# Side-chain substitutions in a nanobody against an OmpA family protein

The target is an OmpA family protein from Ralstonia, possibly a single domain of it.

Target sequence: MVDLSFAPGSAQLTTAERVKLVRLLEMIKEKWCPLEGVGVSSHVDATEAADAPARAALAKKRADEVVSELKAFGVPSHILYAESDKHVARPLPWTGIVEVEAVGGSYQMPCPSPQNEHGFHVPVGH

Starting nanobody, numbered sequentially along the chain: QVQLQESGGGLVQPGGSLRLSCAASGTNARLNYMGWYRQAPGKERELVASIRSRGTIIYAESVEGRFTISRDNVKNTLYLQMNSLKPEDTAMYYCRDLVRGSWGQGTQVTVSS

Computed backbone of the complex, before any changes:
């Protein structure tokens, strides 16, 4: 799991945050057989945007930017899932954060799941 | 592969309570970022509540203060405690693993006098 921070009101993914993603993805290539899923979760609270549509729009833009980067690094789109706030009932304990979580099977040598062109072991049948 | 099985739905009177369960099974049946969704007839499926691996919880505005999401990582079971139920809570309720994208088959909740 990794937390990606955004400046207030911004959906731009900085170089420092891209480095966090690269480190996560290298760990995934080494440890997951297979990589079963990558989840992206984006939340914006009232301190960043006063009304719910504005919060949802910013949260979605941030999630979309992170999803785009994960795809560019070779995460298959069919195991990549994103959630952004539509109706937030309580403030989150942190703002301007997109969480990225990956899950997969136990590492085995050699991994029976084939690697894709970017080095990820994906489930058989995809 | 992870399989999700919901239970605990049923018919209840307005103001009543139900507790939904979602048991995860299969290879690597750990709970991750998990959520409850619902779909009423003729409506789109909507998020009701979610709980992240670090424990951060989100509720839809329509259920805040009435519903409580929780989980047991030893049993790999997700819960939704539903209190002060209203007729508008009538829907099929689905458990989802938001990292794997997996869905359960759903459990029906009907709130009717």
């Amino acid at each position: 799991m990794v937390d990606l921070s955004f400046a207030p009101g911004s959906a731009q993914l900085t170089t420092a945050e891209r480095v966090k993603l690269v480190r996560l993805l290298e760990m995934i290539k080494e440890k997951w057989c297979p990589l079963e899923g990558v989840g992206v979760s984006s939340h914006v609270d009232a301190t960043e945007a006063a009304d719910a549509p504005a919060r949802a729009a910013l949260a979605k833009k941030r999630a979309d930017e992170v999803v785009s980067e994960l795809k560019a690094f070779g995460v298959p789109s069919h195991i990549l899932y994103a959630e952004s706030d539509k109706h937030v009932a309580r403030p989150l304990p942190w703002t301007g954060i997109v969480e990225v979580e990956a899950v997969g099977g136990s590492y085995q040598m050699p991994c029976p799941s084939p690697q894709n062109e970017h080095g990820f072991h994906v489930p058989v049948g995809h | 592969q992870v399989q999700l099985q919901e239970s605990g739905g049923g018919l209840v009177q307005p103001g009543g309570s139900l507790r939904l369960s979602c048991a995860a099974s299969g290879t690597n049946a750990r709970l991750n970022y998990m959520g409850w969704y619902r779909q009423a007839p003729g409506k789109e499926r909507e998020l009701v509540a979610s709980i992240r691996s670090r424990g951060t919880i989100i509720y839809a505005e329509s259920v805040e203060g009435r519903f409580t999401i929780s989980r047991d990582n030893v049993k790999n079971t997700l819960y939704l405690q539903m209190n002060s139920l209203k007729p508008e809570d009538t829907a099929m309720y689905y458990c989802r693993d938001l990292v794997r994208g997996s869905w359960g088959q759903g459990t029906q909740v009907t709130v009717s006098s």

Nothing here was tested at the bench: all structures and binding effects are a model's predictions.

## The CDR2 and CDR3 loops

The nanobody substitution S53R left the modelled interaction about as strong as in the baseline, the best design so far and initially the starting sequence. This CDR2 serine had hydrogen-bonded to the target's E101, whereas arginine only grazed that residue and M1. An opposite charge nearby did not guarantee a salt bridge, and serine stayed.

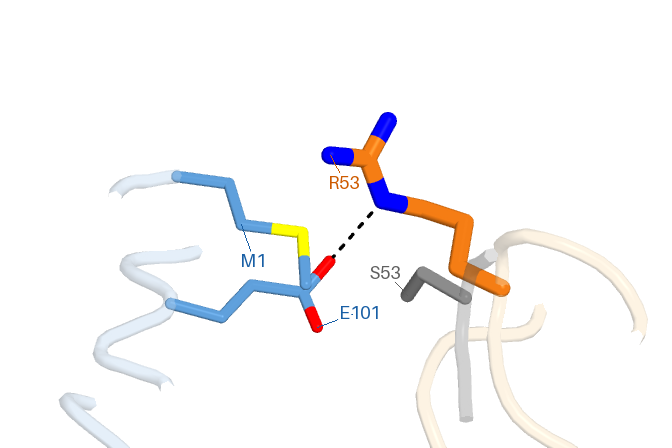
S53R, with the old side chain in gray, the new in orange, and target residues M1 and E101 in blue. Here and below, any dashes link polar atoms that lie close in one sampled model; the text goes by what most predictions agree on, which may be fewer bonds.

G101F, in CDR3, gave a poorer predicted binder. Glycine had made slight contact with the target's Y81, and with phenylalanine the model could not place the nanobody reliably. The loop may need a small or flexible residue here.

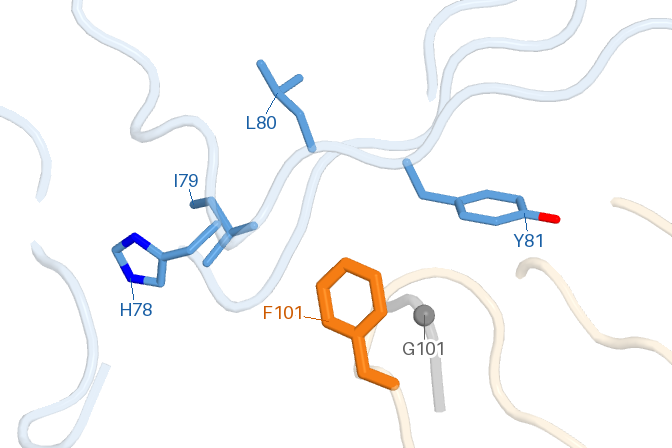
G101F with target residues H78, I79, L80 and Y81.

With R96N, also in CDR3, predicted binding was essentially unchanged. Both arginine and asparagine merely brushed the target's Y81, so the charge seemed to contribute little. The baseline was retained.

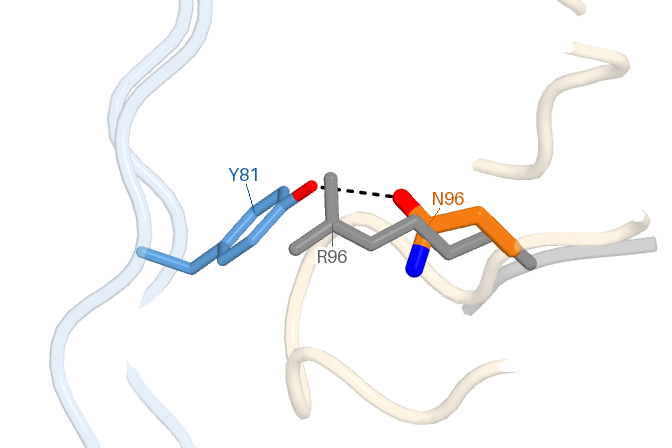
R96N with the target's Y81.

Y59T, in CDR2, made no appreciable difference to the modelled interaction and was not adopted. Tyrosine had lightly touched the target's H87, A89 and R90, and threonine still grazed the first two. The ring apparently had little contact to lose.

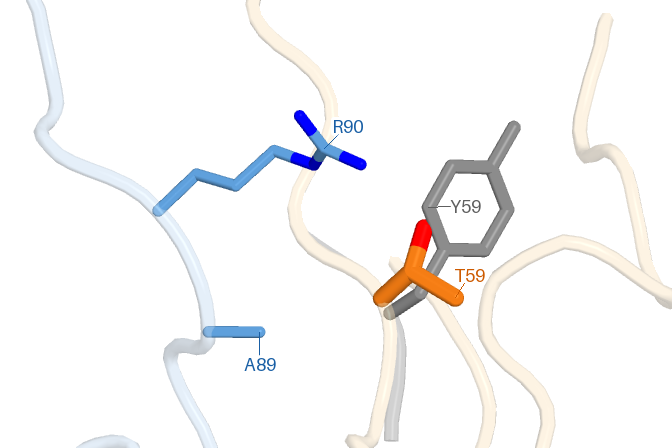
Y59T with target residues A89 and R90.

The CDR2 mutant R54M was expected to be a weaker binder. Arginine had rested against the target's M1 and formed a salt bridge with D3, while methionine left the pose uncertain. Methionine is long but uncharged, which suggests that the charge pair helped anchor the loop.

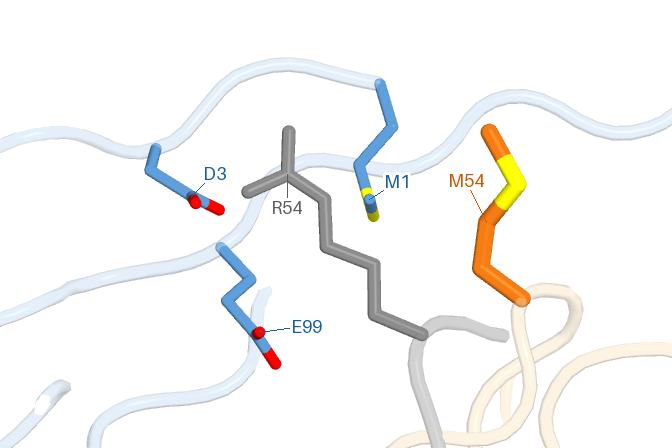
R54M with target residues M1, D3 and E99.

R96T was neither a better nor a poorer predicted binder, and arginine again stayed. Threonine made no consistent contact, dropping the faint one with the target's Y81, and the nanobody's R52 lost its hydrogen bond to the target's H43. Neither loss appeared to matter much.

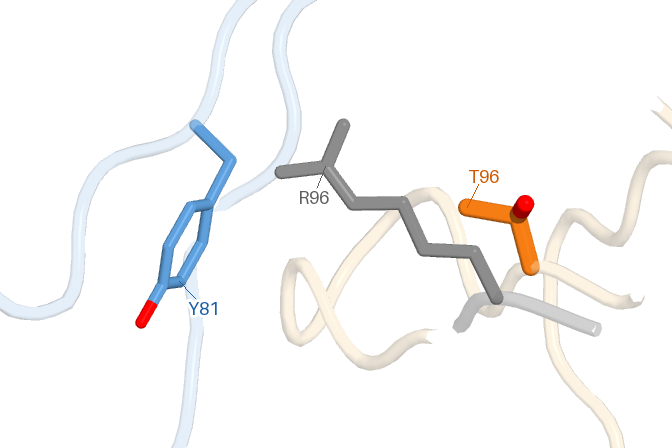
R96T with the target's Y81.

## The CDR1 loop

With Y33N, the modelled interaction got stronger. Tyrosine had hydrogen-bonded to the target's S41 and lain against S41 and E83. Asparagine instead made two hydrogen bonds to the target's E101, one through the backbone. A compact amide may fit these polar strands more easily than a bulky ring. This mutant became the baseline.

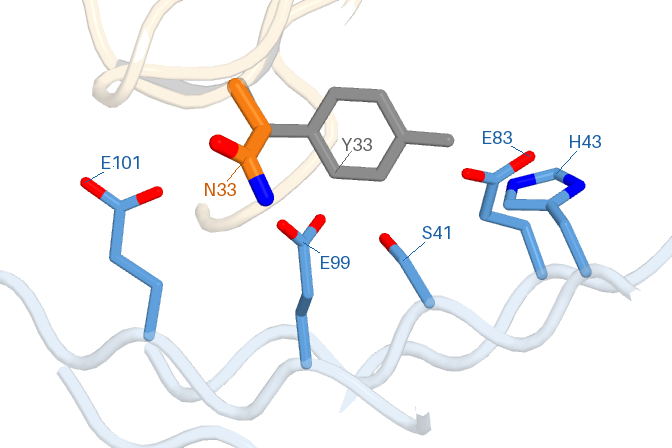
Y33N with target residues S41, H43, E83, E99 and E101.

N28L weakened the modelled interaction. In the new baseline, asparagine hydrogen-bonded to the target's E36, which leucine, lacking a polar group, only skimmed. Elsewhere, the nanobody's N32 lost contact with the target's V103, and its R52 lost bonds to the target's H43 and E99. A new contact between framework E64 and the target's R90 apparently did not compensate.

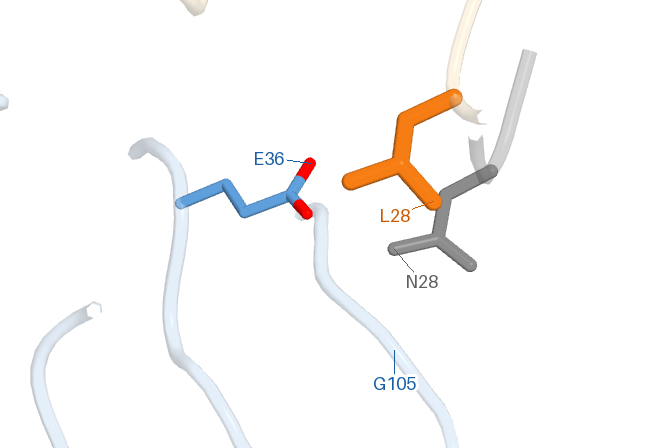
N28L with target residues E36 and G105.

R30M was a poorer predicted binder. Neither residue touched the target consistently, so direct contacts did not explain the result. The effect may have been indirect: the nanobody's N32 left the target's V103, while its N28 and E64 gained contacts with the target's G104 and R90, respectively.

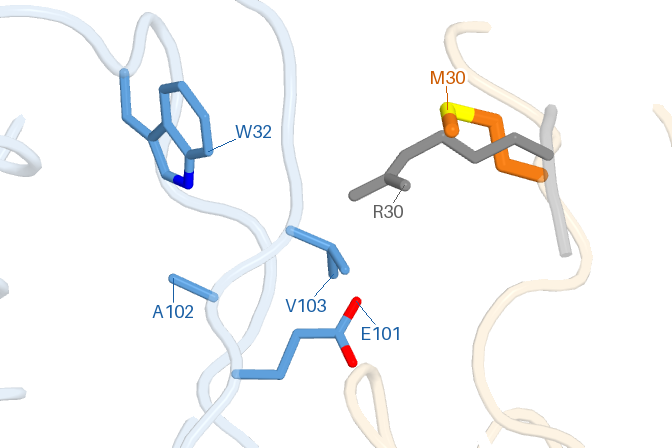
R30M with target residues W32, E101, A102 and V103.

## CDR2 between the target's strands and loops

The mutant T56I was expected to be a much weaker binder. Threonine had sat against the target's W94, but isoleucine yielded no dependable pose. Both side chains branch at the beta carbon, so the loss of polarity or the extra bulk was the likelier cause.

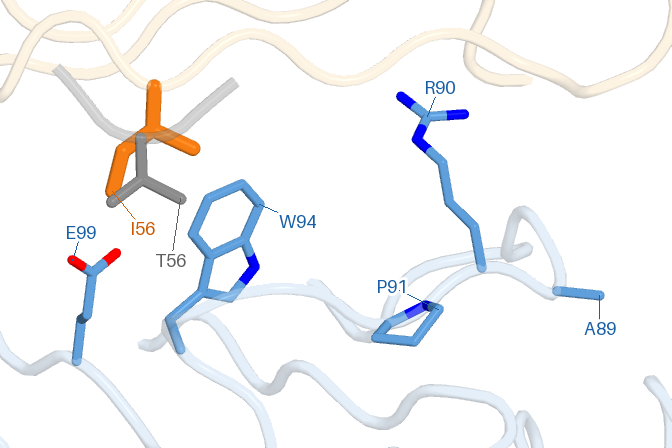
T56I with target residues A89, R90, P91, W94 and E99.

T56R+Y59W was a better predicted binder and became the baseline. Arginine kept the contact with the target's W94 and added salt bridges to D3 and E99, its long chain and charged tip suiting an aromatic residue near two acids. Tyrosine 59 had lacked a persistent partner, whereas tryptophan lay against the target's R90 and made a backbone hydrogen bond to it. Because the substitutions came together, the gain could not be assigned to either.

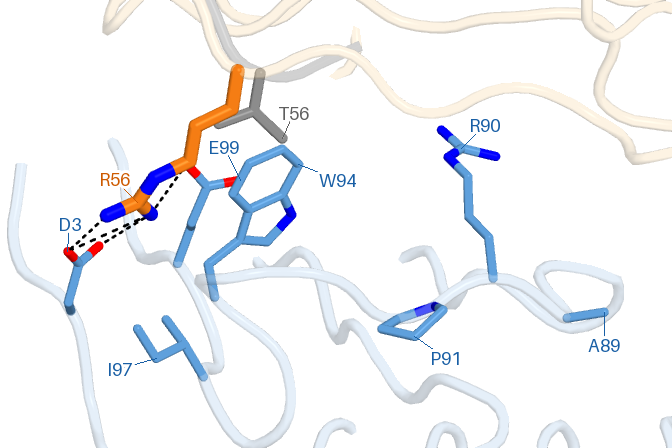
T56R with target residues D3, A89, R90, P91, W94, I97 and E99.

With I58F, the modelled interaction got much weaker. Isoleucine had nestled against the target's H43, V88 and W94. Phenylalanine kept H43 and W94 but traded V88 for D85 and L92. The nanobody also lost the backbone bond from N33 to target E101, the salt bridge from R52 to target E83, and the packing of W59 against target R90. Its R96 and R100 gained bonds to the target's E83 and Y81, respectively. The larger ring probably pushed the interface out of register.

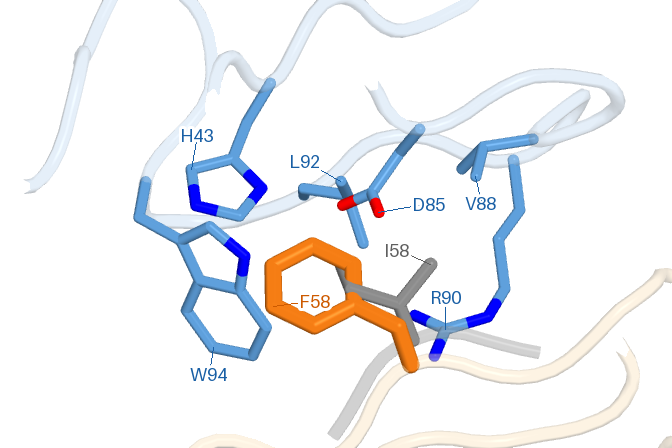
I58F with target residues H43, D85, V88, R90, L92 and W94.

R52N was expected to be a stronger binder and was carried forward. Arginine had hydrogen-bonded to the target's S41 and formed salt bridges with E83 and E99, whereas asparagine made just a hydrogen bond to E99. The nanobody's N33 and S53 also let go of the target's E101. In exchange, framework Y37 bonded to the target's D85, nanobody R54 bonded to the backbone of target M1, and nanobody I58 met target K86. The shorter side chain may have let the whole surface settle more favorably, outweighing the lost salt bridges.

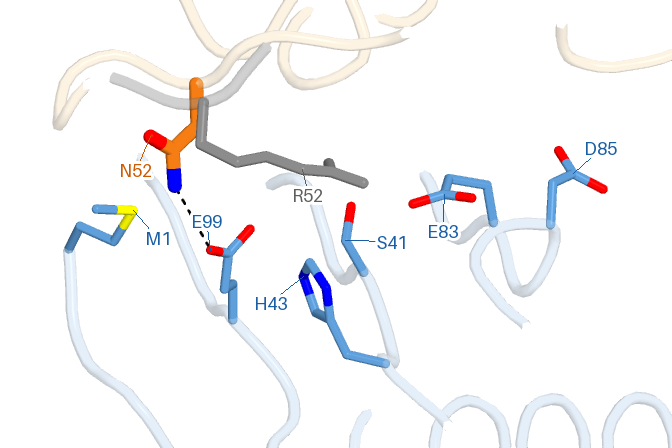
R52N with target residues M1, S41, H43, E83, D85 and E99.

R56F gave a far poorer predicted binder. Phenylalanine still lay against the target's W94 but could not replace the salt bridges to D3 and E99. The nanobody's Y37 and L47 lost the target's D85, and its R54 lost the bond to target M1. New contacts from nanobody I58 and R96 to target D85 and E83 did not make up for this. As with isoleucine, a nonpolar group seemed ill suited to this acidic spot.

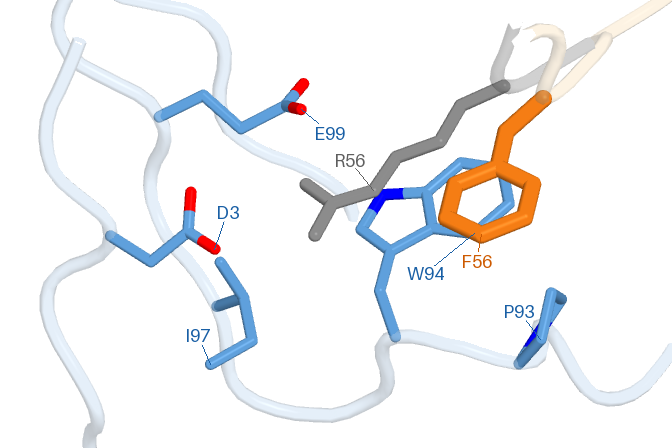
R56F with target residues D3, P93, W94, I97 and E99.

For R56P, the modelled interaction got weaker. Proline held none of arginine's contacts with the target's D3, E99 and W94. The nanobody's R54 gained a salt bridge to target E99 but lost its bond to target M1. Its I58 left the target's H43 and K86, while its N28 came against the target's E36 and G104. Besides removing the charge, proline may have distorted the loop.

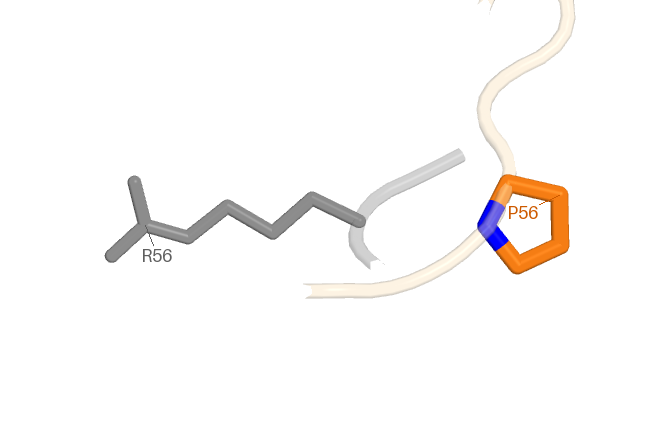
R56P, with the old binder overlaid on the new pose and no target residue near enough to draw.

## Around the target's acidic strands

N28K+G101A, spanning CDR1 and CDR3, was expected to be a weaker binder. Asparagine 28 by now only grazed the target's E36 and G105, and lysine found no lasting partner despite the nearby acid. Alanine made firmer contact with the target's Y81 than glycine had, but the nanobody's R100 lost its backbone hydrogen bond to that tyrosine. Nanobody S53 regained its bond to target E101. Either substitution, or both, could have been responsible.

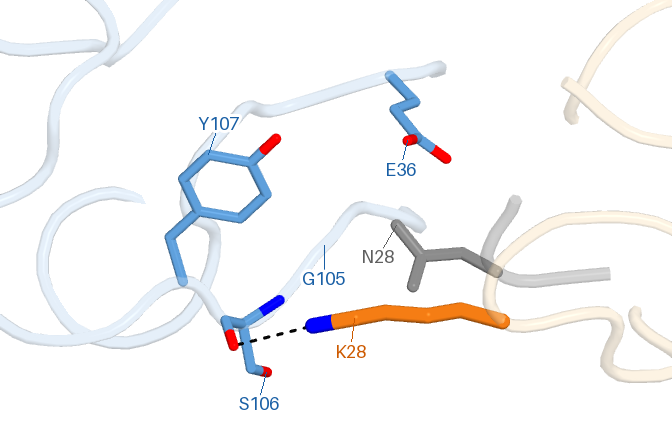
N28K with target residues E36, G105, S106 and Y107.

The CDR2 mutant N52Q was a poorer predicted binder. Glutamine kept the hydrogen bond to the target's E99 and added packing against it. The nanobody's N33 and S53 bonded to target E101 again, but its Y37 switched from target D85 to E83, and its E61 lost a bond to the backbone of target A89. This partly resembled the arrangement with arginine, suggesting that even one extra methylene could shift the fit.

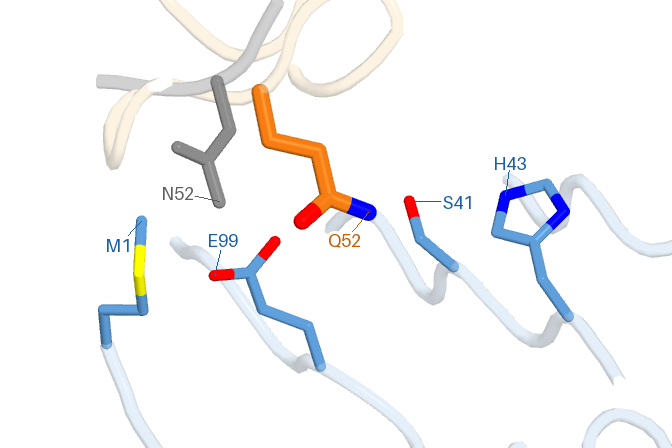
N52Q with target residues M1, S41, H43 and E99.

## The interface as a whole

The best design carried Y33N+R52N+T56R+Y59W. It had a confidently modelled interface and was expected to be a much stronger binder than the starting nanobody.

Its sequence: QVQLQESGGGLVQPGGSLRLSCAASGTNARLNNMGWYRQAPGKERELVASINSRGRIIWAESVEGRFTISRDNVKNTLYLQMNSLKPEDTAMYYCRDLVRGSWGQGTQVTVSS

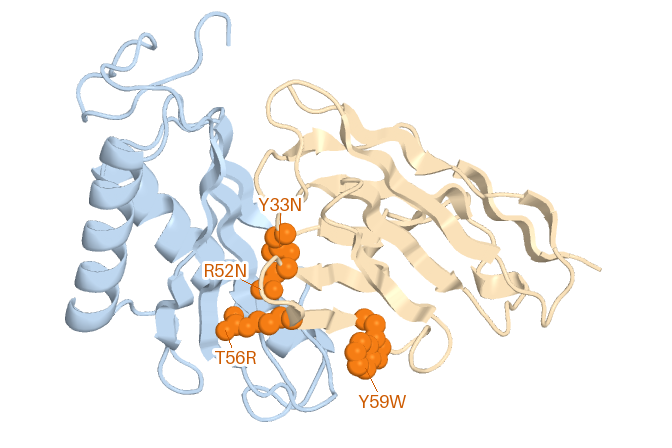
The final complex, with the target in pale blue, the nanobody in pale orange, and the substituted side chains as orange spheres.

The predictions favored a CDR2 with arginines at 54 and 56, both pairing with the target's D3 and the latter also reaching E99 and W94. They favored a medium-sized aliphatic residue at nanobody position 58, against the target's H43, K86 and W94, and short amides at 33 and 52, which ended up hydrogen-bonded to the target's K86 and E99, respectively. Nanobody W59 lay against the target's R90, although its separate contribution was untested.

Other contacts came from positions that were never varied. In CDR3, V99 met the target's V38, E101, A102 and V103, while R100 engaged the target's E36, Y81 and V103. Nanobody N32 also touched target V103. In the framework, Y37 and L47 met the target's D85, and E61 held the target's A89.

On the nanobody, the predictions argued against nonpolar replacements at 28, 30, 54 and 56, phenylalanine at 58 or 101, and side chains longer than asparagine at 52, while the changes tried at 53 and 96 made little difference. Overall, they favored positive charge beside the target's D3 and compact polar side chains across its strands.